The site on this shikimate kinase mixes nonpolar side chains with acidic and basic ones and with glycine-rich loops. A binder has to cover the greasy surfaces while compensating any polar group that it shields from water. The binder here is a helical minibinder of 82 residues. All structures and binding effects described below come from prediction, not measurement.

Target sequence: MNNIYFIGMPGCGKTTLAKSASKEFSKEYTDLDEYIEQKLKMTIPEIFEKHGEDFFRKCESECLSEIAEKDGIFVAAGGGIVKNAKNIEIMKNSGKIVFIDTPPENILKNSALLNRPLLKDKTAIFKLYGERKDLYFSAADFVCVNTGSEDEAKEKIFEILRKIVK

Starting binder sequence: NEEEEEERQIEEIEKHMSEEVREKYLKYLEEPPTPEETEEFFLELLEELTISQVLQAFMLISKRRPTPIIKKIVEDLTYLMR

The two are predicted to dock like this:
């Protein structure tokens, strides 16, 4: 039981919470999306545009396999990591999965969406949550419901992690 | 080749569309929609397709008829899909 994988919708707070937790528990932090971009020397939008989603998902699984060889790290995974059942298997065989369950209505308040007006209409975010919710819950070893302040979410996450991190 | 792959992609995605939406899609592959038409079409596709399929549909339009709003939709959906 070595790595901790943080999953959830884009804008759910998993990066902030994973970073805070990695500092609290003195563990190395890795962002899988950043790792992919650094390895390919392309941004994710460029990867999608030039090679498409299927290629990105293949790279995502390969990079996840590389990261999973490490011990005792905290990983923020992309929101789509659960689309491939192989990724869930890799994560469960190398650690524990924590799902940050932020309601779609709270995600809409996220500042990262302020520059994305078509996503602010809420239809796409609710639709994506509906497409992925069962996958997140099925993958999760632990669920952190993130409906309050950042400090409340940190405390919930730290309580979960105290049970499983040495 | 790229042209054959693009045509297969178009054929695959249009199979998921209602006849009305498909006719609009084929039109927009030839002549770019206005910003208002693009916003309306985005919502129409969301009613019938998954987010991944909507992204694919707009990426194919963008390859042929890039406009600022279509490129923005592709960027925003890619952010959401990652």
């Amino acid at each position: 039981m070595n790595n901790i994988y943080f999953i959830g919708m884009p804008g759910c707070g998993k990066t902030t919470l994973a970073k805070s937790a990695s500092k609290e528990f003195s563990k190395e932090y890795t962002d899988l999306d950043e790792y992919i971009e650094q390895k390919l020397k392309m941004t994710i939008p460029e990867i999608f545009e030039k090679h498409g989603e299927d290629f990105f998902r293949k790279c995502e699984s390969e990079c996840l396999s590389e990261i999973a060889e490490k011990d005792g790290i905290f990983v923020a995974a992309g929101g789509g990591i659960v689309k491939n059942a192989k990724n869930i298997e890799i994560m469960k065989n190398s650690g524990k999965i924590v799902f940050i369950d932020t309601p779609p209505e709270n995600i809409l308040k996220n500042s990262a969406l302020l520059n994305r007006p078509l996503l602010k209409d809420k239809t796409a975010i609710f639709k994506l949550y509906g497409e992925r919710k069962d996958l997140y819950f099925s993958a999760a070893d632990f669920v952190c419901v993130n409906t309050g302040s950042e400090d409340e979410a940190k405390e919930k996450i730290f309580e979960i992690l105290r049970k499983i991190v040495k | 080749n790229e042209e054959e792959e693009e045509e297969r992609q178009i054929e695959e995605i249009e199979k998921h569309m209602s006849e009305e939406v498909r006719e609009k899609y084929l039109k927009y592959l030839e002549e770019p929609p206005t910003p208002e038409e693009t916003e309306e079409f985005f919502l129409e596709l969301l009613e019938e397709l998954t987010i991944s399929q909507v992204l694919q549909a707009f990426m194919l339009i963008s390859k042929r008829r890039p406009t600022p709003i279509i490129k923005k939709i592709v960027e925003d959906l890619t952010y959401l899909m990652r």

Each mutant is one substitution in the binder, made on the best design so far and compared with it.

## Mutant 1: L46M

Consider L46M. Relative to the starting design, predicted affinity is neither raised nor lowered. Leu46, in binder helix 3, rests against target Thr123, Ala124 and Lys127. The more flexible methionine gives up Thr123 but keeps the others, including a backbone hydrogen bond to Lys127. Binder Tyr79 also loses contact with target Pro10. Leucine stays.

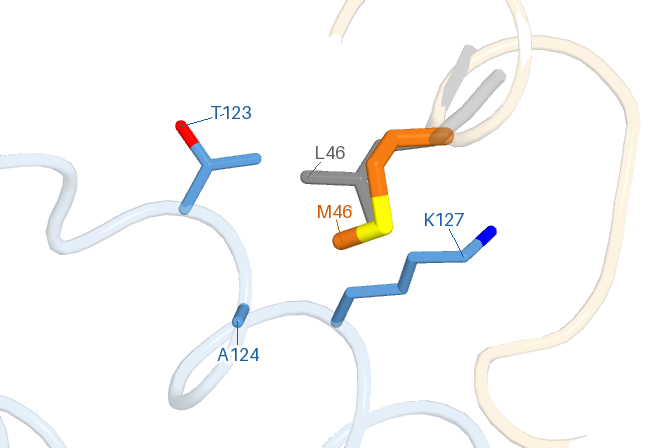
L46M beside target Thr123, Ala124 and Lys127, with the old side chain gray, the new one orange and target residues blue. In every panel, a dashed line is a polar contact in that particular model; only those that persist from model to model count as bonds in the text.

## Mutant 2: L43M

Looking at L43M, the computed binding verdict is neutral. Leu43, also in helix 3, only grazes target Asp121 and Thr123. Methionine settles against both, but covering these polar residues apparently earns little, and it is not adopted.

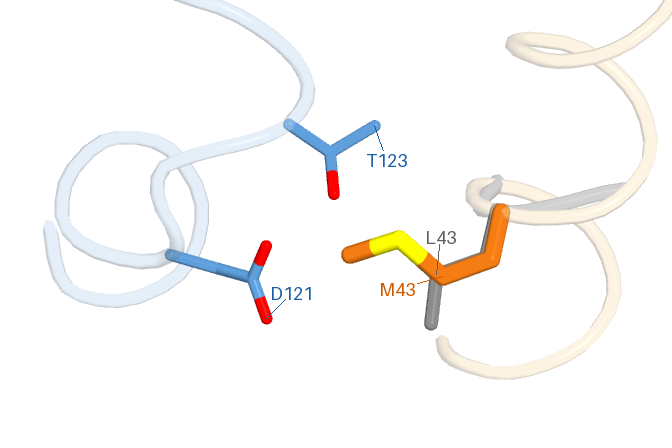
L43M near target Asp121 and Thr123.

## Mutant 3: R82K

For the binder carrying R82K, modelled association is on par with the starting design. At the binder's C-terminus, lysine preserves arginine's salt bridge with target Asp33, its contact with Ile44 and its backbone hydrogen bonds to Arg57 and Gly80. The bond to target Gly79 disappears, as does binder Met81's contact with target Phe48. Either cation seems adequate, and arginine stays.

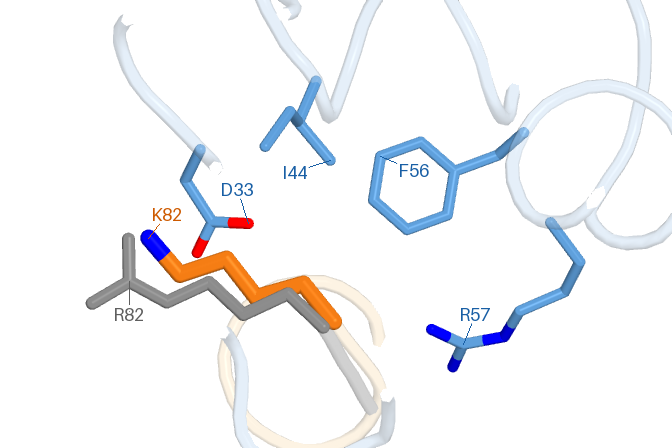
R82K among target Asp33, Ile44, Phe56 and Arg57.

## Mutant 4: L80I

Consider L80I, which leaves predicted affinity about the same. Leu80, in binder helix 5, nestles among target Leu119, Ala124 and Leu128. Isoleucine trades Ala124 for Pro10 and Ile125, suggesting that this nonpolar patch accepts either shape. Elsewhere, binder Ser52 gains a hydrogen bond to target Lys83, while the Tyr79 contact with target Pro10 and the Arg82 bond to target Gly79 lapse. Leucine is retained.

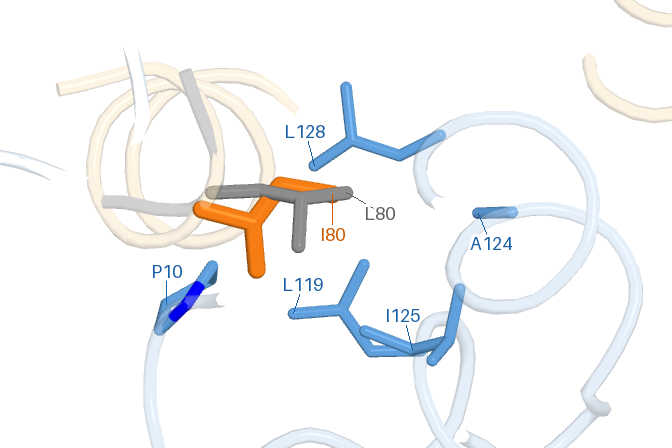
L80I with target Pro10, Leu119, Ala124, Ile125 and Leu128.

## Mutant 5: K72R

With K72R, the predicted verdict is neutral. Lys72, in helix 5, hydrogen-bonds to the backbone of target Asn115 but lies near the like-charged Arg116. Arginine keeps the bond, avoids that proximity and leans on target Leu118. Binder Phe42 loses Leu118, while binder Leu43 gains target Thr123. These shifts may offset one another, and lysine stays.

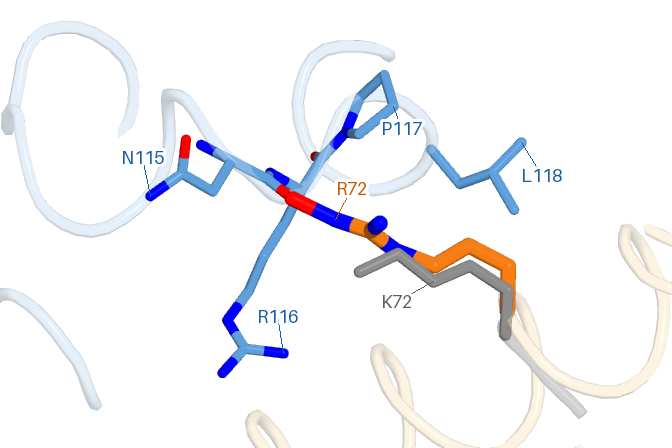
K72R beside target Asn115, Arg116, Pro117 and Leu118.

## Mutant 6: D76S

The D76S binder is expected to associate about as well as the starting design. Asp76, in helix 5, lies against target Arg116 and Leu119 and forms a salt bridge with the arginine. The short, uncharged serine hardly reaches the target. Binder Lys72 also loses its bond to target Asn115 but escapes Arg116, which may partly compensate. The salt bridge appears dispensable, though aspartate is kept.

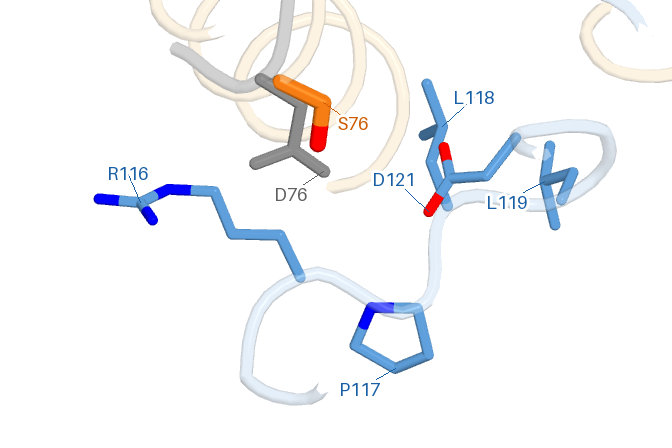
D76S facing the target stretch from Arg116 to Asp121.

## Mutant 7: T78I

Consider T78I. Relative to the starting design, predicted affinity is raised. Threonine and isoleucine at this helix 5 position both meet target Ile44, Pro45 and Phe48. Replacing a hydroxyl with hydrocarbon plausibly suits these nonpolar neighbors, since burying a hydroxyl costs its bonds to water. Binder Leu43, Ile51 and Ser52 also gain contacts with target Thr123, Glu131 and Lys83, respectively, while binder Met81 loses target Phe48. This mutant becomes the best design so far.

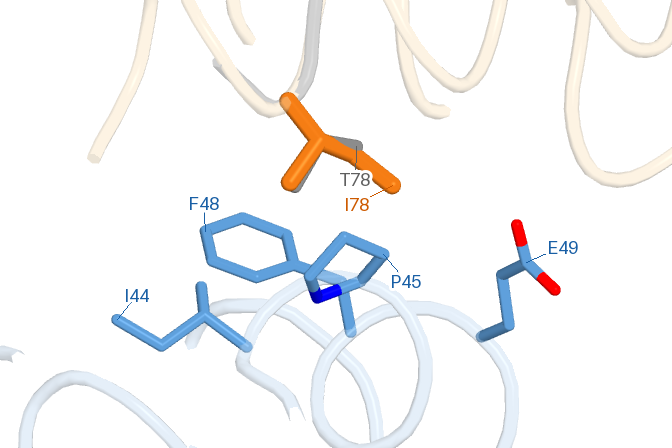
T78I against target Ile44, Pro45, Phe48 and Glu49.

## Mutant 8: M81E

Looking at M81E, the computed verdict is favorable. Met81, in helix 5, engages target Arg57 and Arg132 through backbone hydrogen bonds. Glutamate keeps these, contacts target Phe48 and Glu53, and forms salt bridges with Arg57, Lys83 and Arg132. Pairing with this basic cluster probably outweighs repulsion from Glu53. Binder Leu80 gains a backbone hydrogen bond to Arg132, while binder Ser52 loses its bond to Lys83. T78I/M81E is carried forward as the best design so far.

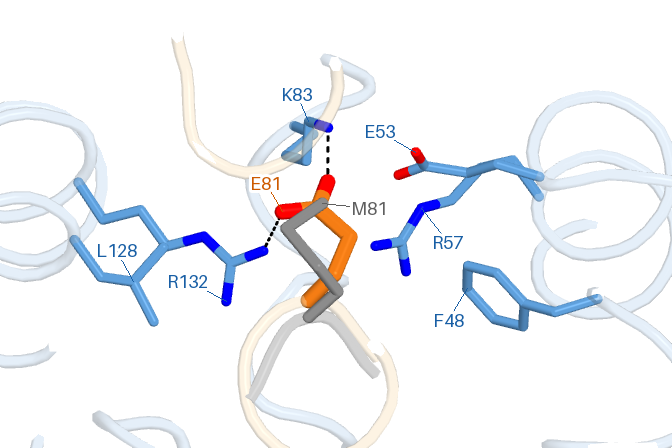
M81E among target Phe48, Glu53, Arg57, Lys83 and Arg132.

## Mutant 9: F42Y

For the binder carrying F42Y, predicted association matches that of the best design so far. Phe42, in helix 3, now only brushes target Leu118 and Ala124. Tyrosine is similarly peripheral, and its hydroxyl finds no steady partner on the target. Binder Tyr79 picks up target Leu119, but the substitution is not kept.

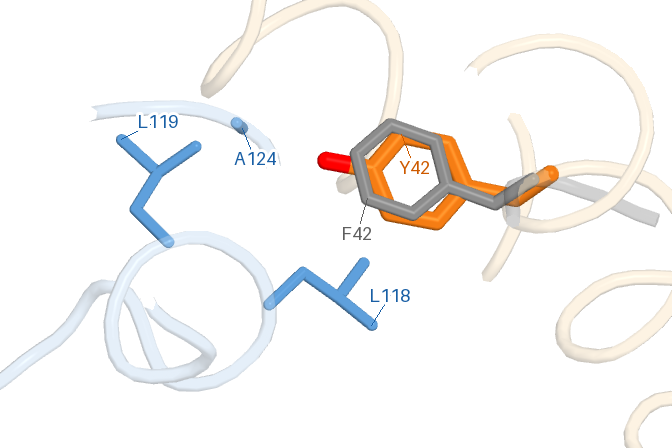
F42Y near target Leu118, Leu119 and Ala124.

## Mutant 10: D76E

Consider D76E, which neither raises nor lowers modelled affinity. The longer acid still touches target Arg116 and Leu119 and reaches Leu118, but exchanges the salt bridge for hydrogen bonds to the backbone of both leucines. Binder Glu39 loses Leu118, and binder Lys72 is no longer close to Arg116. As with serine, the salt bridge seems optional. Aspartate stays.

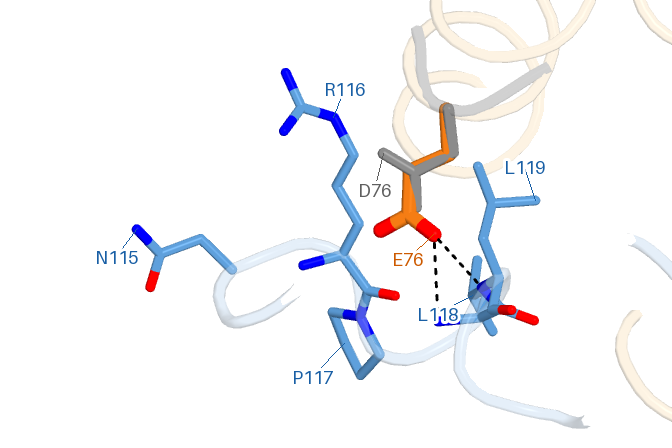
D76E alongside target Asn115 through Leu119.

## Mutant 11: Y79W

For Y79W, the predicted verdict is neutral. Tyr79, in helix 5, contacts target Pro10 and Arg116, and the larger tryptophan ring also reaches Gly11, Leu113 and Leu119. However, binder Leu80 loses its bond to target Arg132, and binder Glu81 loses target Phe48. The extra coverage may be paid for by these neighbors, and tyrosine is retained.

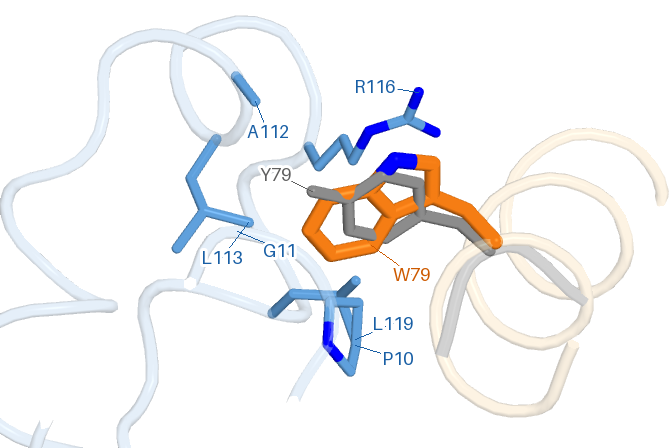
Y79W among target Pro10, Gly11, Leu113, Arg116 and Leu119.

## Mutant 12: E31N

With E31N, computed association is on par with the best design so far. Neither glutamate nor asparagine in this binder loop makes lasting contact with the target, which probably explains why removing the charge matters little. Glutamate stays.

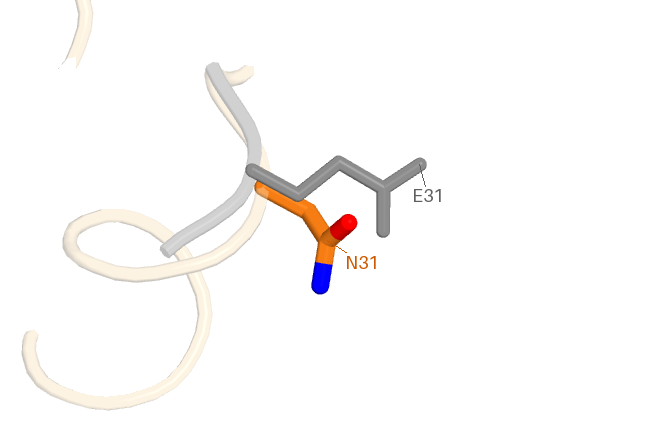
E31N, with no target residue close enough to draw.

## Mutant 13: L43E

Consider L43E, for which predicted affinity is essentially unchanged. Glutamate gives up leucine's contact with target Thr123 and brings a negative charge near target Asp121. The contacts alone do not explain why this is tolerated, although the methionine result also suggests a permissive position. Leucine is kept.

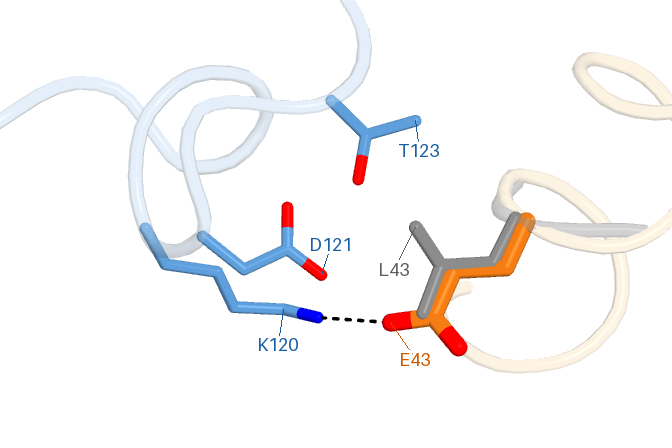
L43E near target Lys120, Asp121 and Thr123.

## Mutant 14: L49I

Looking at L49I, the modelled verdict is neutral. This loop residue, between binder helices 3 and 4, hydrogen-bonds to target Lys127 through its backbone. Isoleucine does the same, so the side-chain shape appears to matter little. Leucine remains.

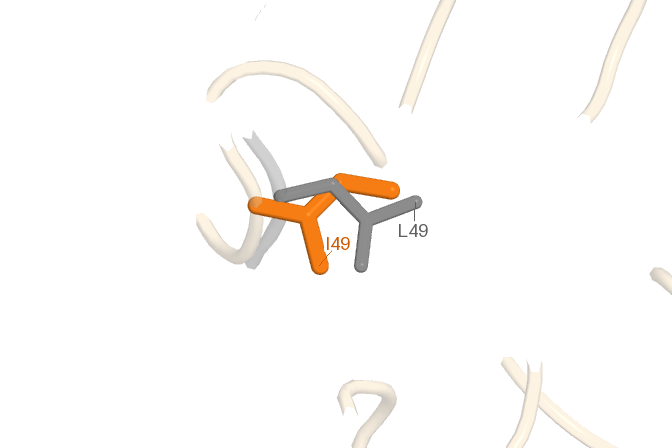
L49I, with no target residue near enough to be shown.

## Mutant 15: E81P

For the binder carrying E81P, predicted association is strongly disfavored relative to the best design so far. Proline keeps the Phe48 contact and the backbone hydrogen bonds to target Arg57 and Arg132, but forfeits the salt bridges with Arg57, Lys83 and Arg132. Binder Val74 and Leu80 also lose target Glu49 and Ala124, respectively, while binder Ser52 regains its bond to Lys83. As with methionine, the missing charge is a likely cause, and proline's rigid ring and lack of an amide hydrogen may also disturb the helix end. Glutamate is retained.

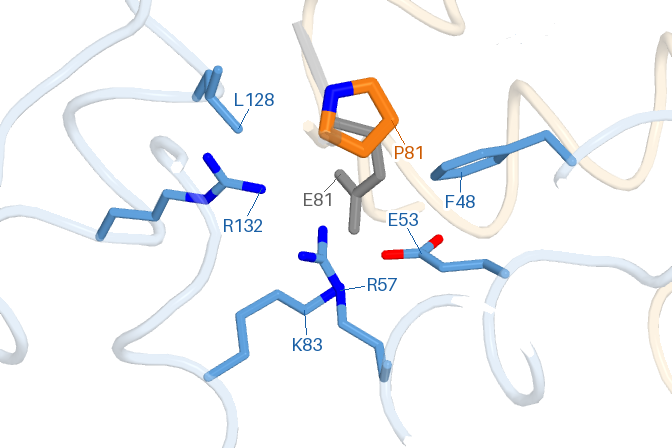
E81P among target Phe48, Glu53, Arg57, Lys83 and Arg132.

## What the target wants

The best design overall is T78I/M81E. It is predicted to bind better than the starting design, and its interface is modelled with confidence.

Final binder sequence: NEEEEEERQIEEIEKHMSEEVREKYLKYLEEPPTPEETEEFFLELLEELTISQVLQAFMLISKRRPTPIIKKIVEDLIYLER

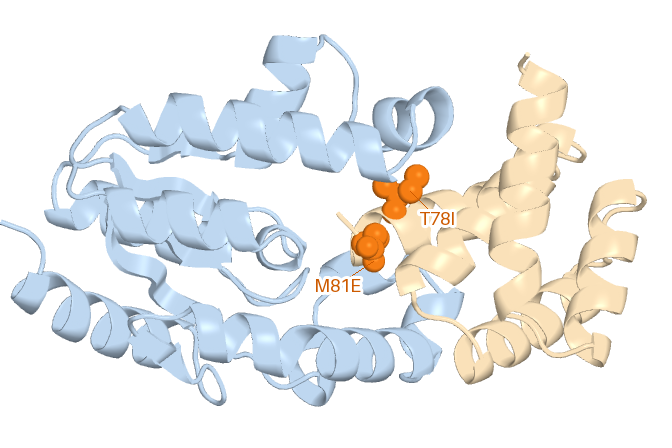
The final complex, with the target pale blue, the binder pale orange and the side chains that differ from the start as orange spheres.

The predictions favor an interface centered on the binder's C-terminal end, with a nonpolar side chain at position 78, against target Pro45 and Phe48, and an acid at 81, facing target Arg57, Lys83 and Arg132. Around these, the models accept either aromatic tried at 79, leucine or isoleucine at 80 against target Leu119 and Leu128, and either cation at 82 beside target Asp33. Binder Leu46 and Ile51 add nonpolar contact around target Ala124 and Lys127, while the backbones of binder residues 46, 49 and 51 bond to target Lys127 or Glu131.

The substitutions tried at binder positions 31, 42, 43, 49, 72 and 76 make little predicted difference, and extra contacts alone do not ensure a gain. The predictions argue against polar threonine at 78 and against giving up the charge at 81, above all for proline.